Client: The target is Golgi phosphoprotein 3 GPP34 from Propionibacteriaceae: MGLGHRLELDQGDPCCWRTDGPDKRNRWACRFQEAAPAGANLAPVSLYPVLVAEKLLLLLTDTETGRVRGQFADRALAGALLMDLSFRGRIRVTEKGERSHRPNRVVVVNDAPTDDAVLDAALARLAGTERRMQSAVGRLAGQVRTPLRERLIAAGAAGDRAAKQDLLTTLRQVLLDGVRPDTDTAALIGALAALGRLPGILGERLSREQKRAVRQRASELRQQNWAADAAYRSIVATNAIIAGGA

The starting binder is a nanobody: QVQLVESGGGLVQAGGSLRLSCAASRRNFFQYDYAWFRQAPGKEREFVAKIENADGSTTYGDSVKGRFTISRDNAEYLVYLQMDSLKPEDTAVYYCAAGPVGLSGTRPEDYKYWGQGTQVTVSS

A model of the two together, with the target as the first chain:
Amino acid sequence: MGLGHRLELDQGDPCCWRTDGPDKRNRWACRFQEAAPAGANLAPVSLYPVLVAEKLLLLLTDTETGRVRGQFADRALAGALLMDLSFRGRIRVTEKGERSHRPNRVVVVNDAPTDDAVLDAALARLAGTERRMQSAVGRLAGQVRTPLRERLIAAGAAGDRAAKQDLLTTLRQVLLDGVRPDTDTAALIGALAALGRLPGILGERLSREQKRAVRQRASELRQQNWAADAAYRSIVATNAIIAGGA
Amino acid sequence: QVQLVESGGGLVQAGGSLRLSCAASRRNFFQYDYAWFRQAPGKEREFVAKIENADGSTTYGDSVKGRFTISRDNAEYLVYLQMDSLKPEDTAVYYCAAGPVGLSGTRPEDYKYWGQGTQVTVSS
């Protein structure tokens, strides 16, 4: 008899299995209802990463210490959050020849509530402005980590080795085994490339040829994604300032 | 600049089905809404269907509602038009079009980028 069954939540939640099964790290729960009556509780967010930004933060978090590695992590997280907004049609980048806008500016095209407080806060920070892509990264970078980290902690995911390993397995399948990425995985690879964390984060012993192929594929995915590229340019610019100031 | 390439057109019997594909540029794929238009000989381009990037919301022209389905594959940068219960009056060149998110309606003028078209012929 296999134990592959999903379990309902321990307290009778009808749509999810709980994170406290036989191996807590392998239990997933669906999102609870988004809106609640006055005086209401929002049930805890369940509690697998939905956002590219959440997946990136989980990958960057040391499961032993809970610390987030990297001076530039916040810029890559801001880029990932812009990807999450873009994939949901909330923002876009303006093009040459648009009558109402200068080119290459991030604009909000739909500011209706997203039912995700992190996304709504990001939209509010971008609303009413027309920032260059790199500036939009900077605008979000200062305030992106804390709410995402709080969400992962509340979900029990911040120290979840199995969830992190599941993401790494997906990355290895795409980058080493030729599996075609879904949208979020391609975006996640682009963000990791902006940080220079590939191939290193894969944790595999790779041949020189494999390392070259991974770097090339990751760079292509970064360049194809304007938010990943903007994060990369923000990081490069900051490095040049630090190096020049030394 | 977006490149759009349609495929899947052909000859089909009335009552039959056909699936059109539109291969879109990977660069900035998510900045656009996508639509299908068609043009019969001697007629103006007619709106067929659109799919919005944001929530996948779809809109259909009255003449195709209930028979055609637009969809997209975000991982492969493809937009599809499934055409069922085809009629001879569906005969036209079908065009894939892309317009900026939030600005695209049902008029050809709302769309900035166009494919070269694929012929669909429905015989009686």

Where do they meet?

Consultant: Binder F30 rests against target F87 and T183, while binder R27 and Q31 hydrogen-bond to the target backbone at Q223 and V93, respectively. Binder Y32, K112 and Y113 converge on target E95, and framework E76 forms a salt bridge with target R180. Numbering is sequential along each chain. All structures and outcomes here are computed, not measured.

Client: Would F30->E with Y32->K strengthen the binder's grip?

Consultant: No, the predicted grip weakens. These CDR1 rings meet target F87, T183 and E95, and replacing them with charges leaves no reliable placement. Lost aromatic packing is a plausible cause.

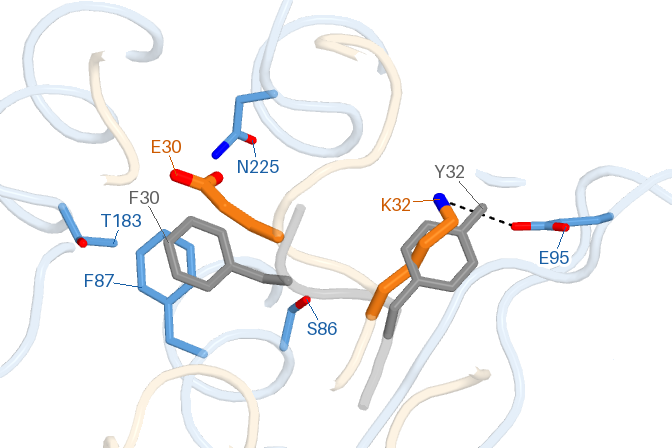
F30->E and Y32->K near target F87, E95 and T183, with old side chains gray, new ones orange and target residues blue. Throughout, dashed lines are the polar contacts of just the one model drawn; a bond that most other predictions lack is treated as absent in the text.

Client: Does N28->L with Q31->Y disrupt association?

Consultant: Yes, predicted association suffers. Binder N28 only grazes target Q224 and W226, whereas Q31 bonds to target V93. Tyrosine may be too bulky there, but the variant's contacts are uncertain.

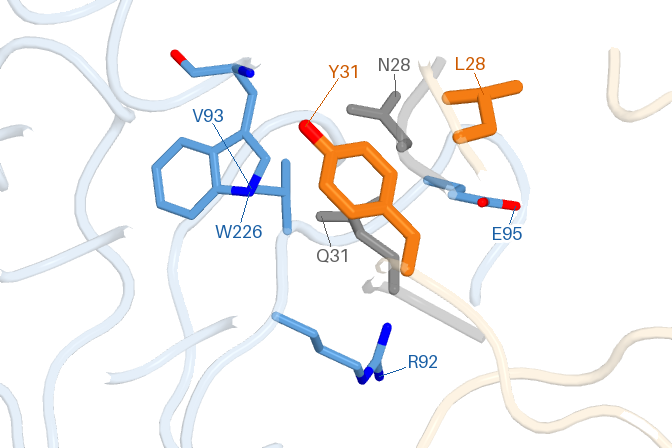
N28->L and Q31->Y overlaid on the earlier pose, near target V93 and W226.

Client: With R26->Y and F30->V, does the binder become less sticky?

Consultant: Yes, it is modelled as less sticky, with no dependable pose. Tyrosine removes a positive charge near target R217, but also replaces the arginine lying against target Q224. Valine may be too short to reach target F87.

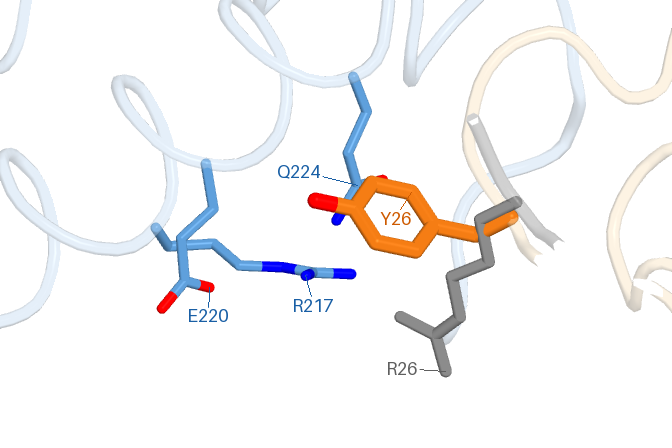
R26->Y overlaid on the earlier pose, near target R217, E220 and Q224.

Client: Would you expect P100->F with L103->P to help engagement?

Consultant: Yes, it is expected to help. Both original CDR3 residues merely brush target R92. Now F100 lies against target R92, E95 and E98, while P103 has no lasting contact. The ring probably covers the hydrocarbon portions of those charged side chains, though the pose also shifts and neither change is isolated. This becomes the current lead.

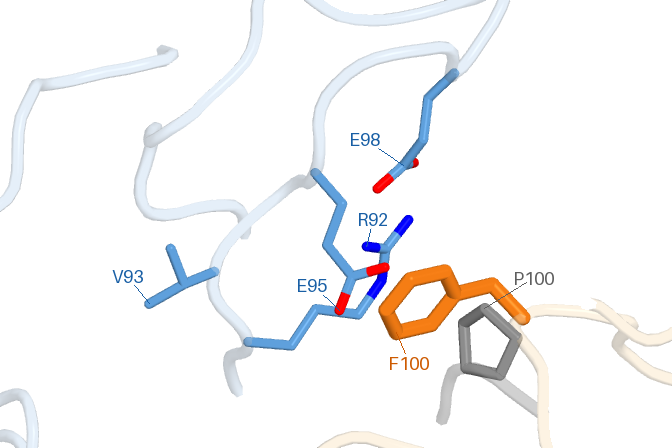
P100->F near target R92, E95 and E98.

Client: Would N53->L strengthen the grip?

Consultant: Yes, predicted binding strengthens. In the current lead, CDR2's N53 hardly reaches target G89, whereas leucine settles against it. Glycine leaves the backbone exposed, which may suit a nonpolar neighbour. Binder Y77 also gains a hydrogen bond to target T183. L53 is carried forward.

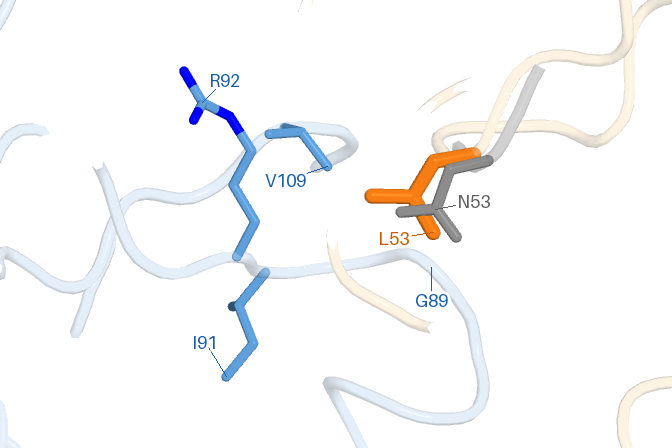
N53->L near target G89, I91 and V109.

Client: Does Q31->E with L53->I disrupt association?

Consultant: Yes, severely, in the prediction, and no clear pose emerges. Glutamate lacks glutamine's hydrogen-bond donor, which could cost the bond to target V93. Isoleucine branches closer to the backbone and may fit target G89 less well.

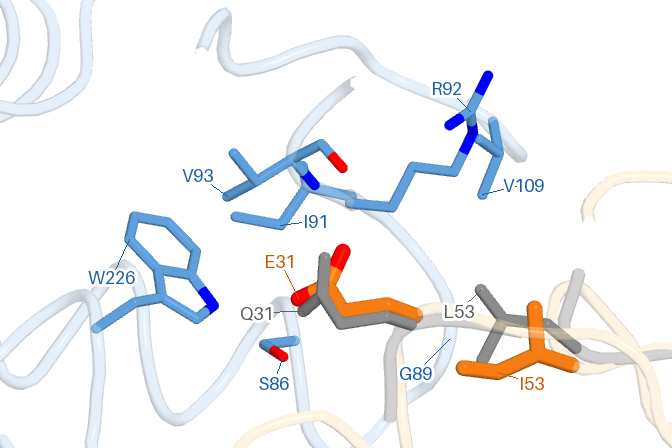
Q31->E and L53->I overlaid on the earlier pose, near target G89, R92 and V93.

Client: With F30->H and Y32->N, is the binder less sticky?

Consultant: Yes, it is predicted to be far less sticky. Its placement is unresolved, but histidine may be too polar beside target F87, and asparagine too short to keep tyrosine's bond to target E95.

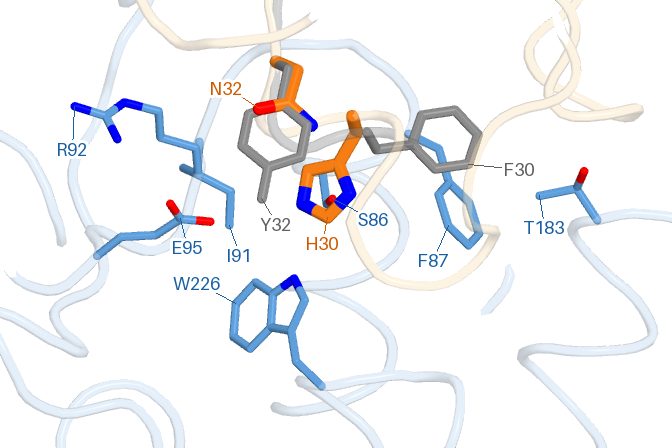
F30->H and Y32->N overlaid on the earlier pose, near target F87, E95 and T183.

Client: Would you expect Q31->W with Y113->H to help engagement?

Consultant: No, modelled engagement is greatly hindered, with no trustworthy pose. Tryptophan may crowd glutamine's place beside target R92 and V93, and histidine may not reproduce tyrosine's bonding and packing with target E95.

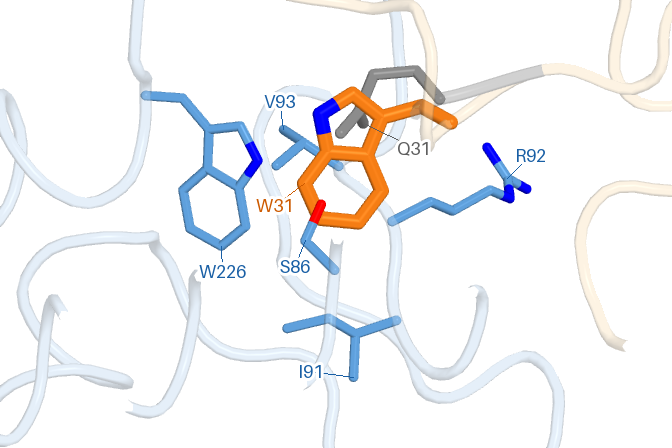
Q31->W overlaid on the earlier pose, near target R92, V93 and W226.

Client: Would L53->N with F100->Y strengthen the grip?

Consultant: No, the computed grip is much weaker. This step undoes the helpful leucine at target G89 and adds a hydroxyl to the ring beside target R92, E95 and E98. The reversal probably contributes, but the new contacts are unclear.

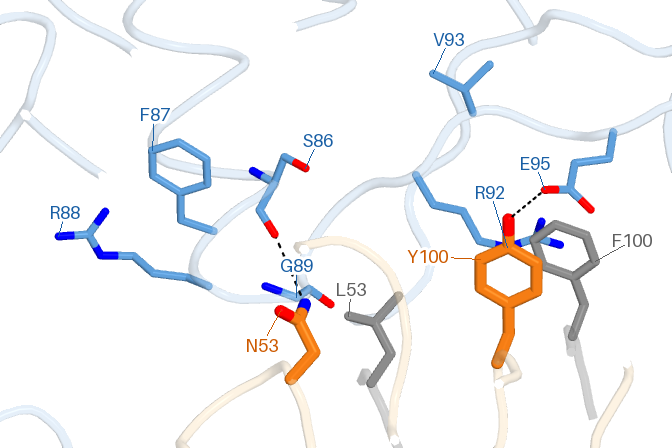
L53->N and F100->Y near target G89, R92 and E95.

Client: Does F30->L with Y113->W disrupt association?

Consultant: Yes, predicted association falls sharply. Leucine keeps target F87 but loses T183, and tryptophan touches target E95 without tyrosine's hydrogen bond. The binder shifts, and its R26 and R27 lose their bonds to target Q224 and Q223. Similar chemistry seems insufficient when the shape differs.

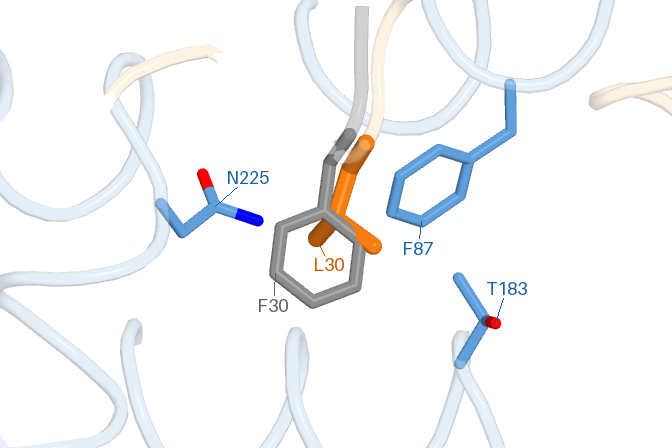
F30->L near target F87 and T183, with the old binder overlaid on the new pose.

Client: With R27->M, does the binder become less sticky?

Consultant: Yes, predicted stickiness drops. Arginine bonds to the backbone of target Q223 and leans on Q224, while methionine only skims target W226. Its side chain cannot donate a hydrogen bond, and new contacts from binder N28 and F30 to W226 apparently don't compensate.

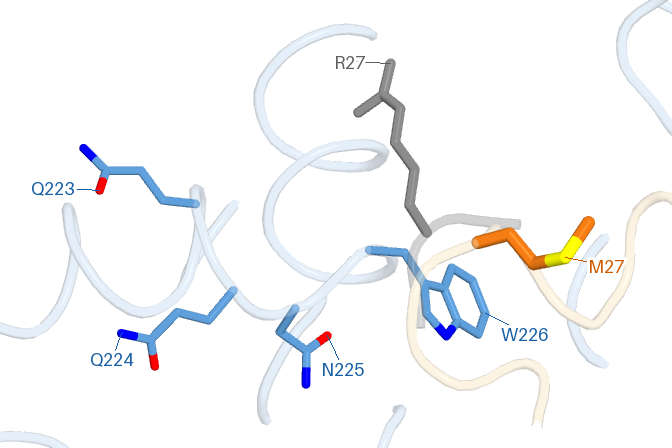
R27->M near target Q223, Q224 and W226.

Client: Would you expect F30->W to help engagement?

Consultant: No, it is expected to hinder. The larger ring keeps target F87 but trades T183 for N225. The pose moves, and although binder N28 gains hydrogen bonds, Q31 loses contact with target R92. The site seems better sized for phenylalanine.

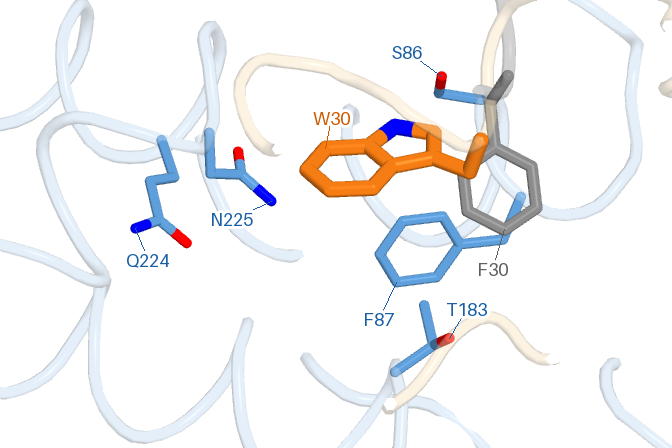
F30->W near target F87, T183 and N225.

Client: Would Q31->N with P103->L strengthen the grip?

Consultant: Yes, predicted binding strengthens greatly. The shorter amide keeps the contact with target R92 and the backbone bond to V93, while the restored L103 just brushes R92. The binder shifts, bringing its L53 against target F87 and its A75 against target D182 and T183, at the cost of contacts with target Q224. That repositioning may explain the gain, though neither change can take sole credit. Both enter the current lead.

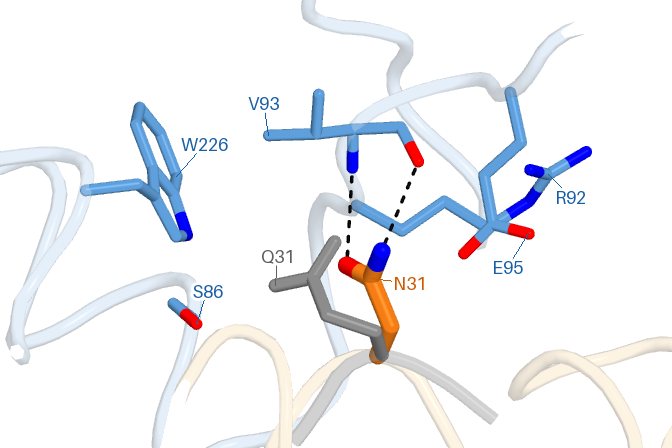
Q31->N near target R92 and V93.

Client: Does N31->R with V101->L disrupt association?

Consultant: Yes, computed association is badly disrupted, leaving no settled pose. Arginine could be repelled by target R92, which N31 touches, and leucine may overfill valine's space against target R92 and V109.

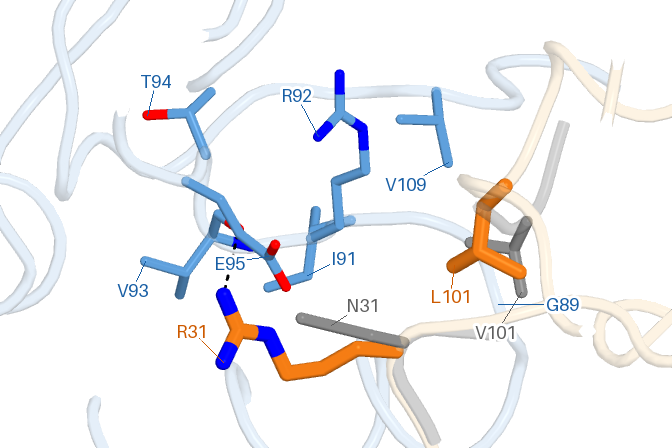
N31->R and V101->L near target R92, V93 and V109.

Client: With L53->P and F100->Y, is the binder less sticky?

Consultant: Yes, it is modelled as less sticky. Tyrosine keeps the ring's contacts and adds a hydrogen bond to target E95. However, proline retains target G89 without F87, and binder A75 loses its bond to target T183. Those losses may outweigh the new bond.

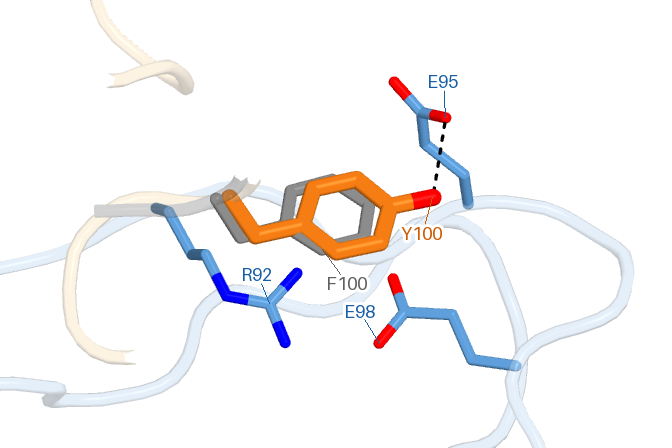
F100->Y near target R92, E95 and E98.

Client: Would you expect N31->Q with L53->T to help engagement?

Consultant: No, predicted engagement is far poorer. Glutamine preserves the contacts with target R92 and V93, but the small, polar threonine only grazes target S86 and F87. Binder A75 also loses target D182 and T183. Lost leucine packing is a likely contributor, though the changes aren't separated.

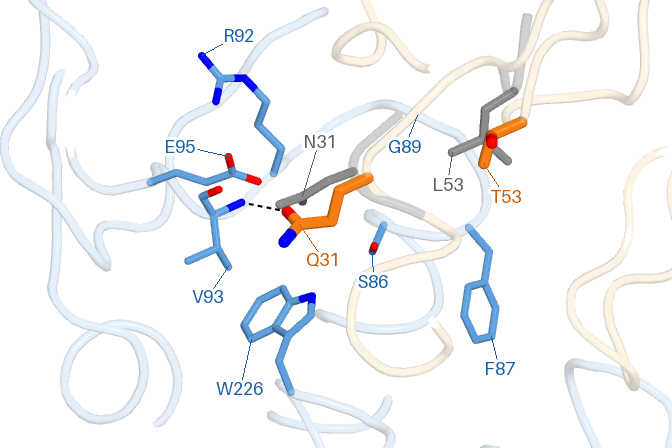
N31->Q and L53->T near target F87, G89, R92 and V93.

Client: Which design comes out best?

Consultant: The one carrying Q31->N, N53->L and P100->F, predicted to bind far better than the start: QVQLVESGGGLVQAGGSLRLSCAASRRNFFNYDYAWFRQAPGKEREFVAKIELADGSTTYGDSVKGRFTISRDNAEYLVYLQMDSLKPEDTAVYYCAAGFVGLSGTRPEDYKYWGQGTQVTVSS

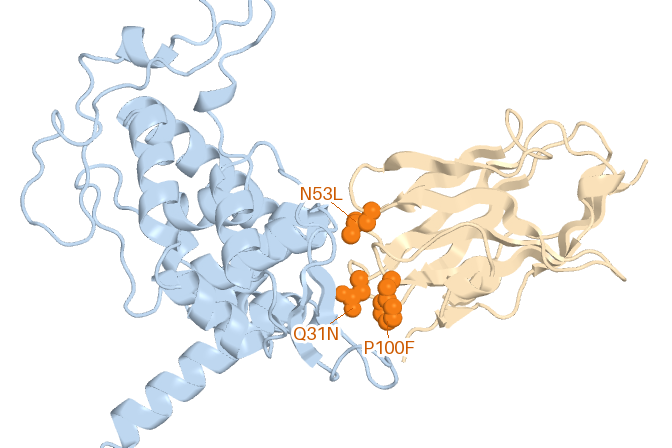
The final complex, with the target pale blue, the binder pale orange and side chains that differ from the start as orange spheres.

Client: What does this target want from a binder?

Consultant: The predictions favor well-fitted nonpolar side chains: binder F30 against target F87 and T183, L53 across target F87 and G89, and F100 and V101 around target R92. They also favor a short amide at binder position 31 and arginine at 27, both bonding to the target backbone. Binder Y32, K112 and Y113 supply polar partners for target E95, while framework A75 and E76 meet target D182, T183 and R180.

They disfavor methionine at binder position 27 and tryptophan at 30. Paired changes suggest, less directly, avoiding smaller or polar residues at 30, charge or bulk at 31, and replacements for L53 or Y113.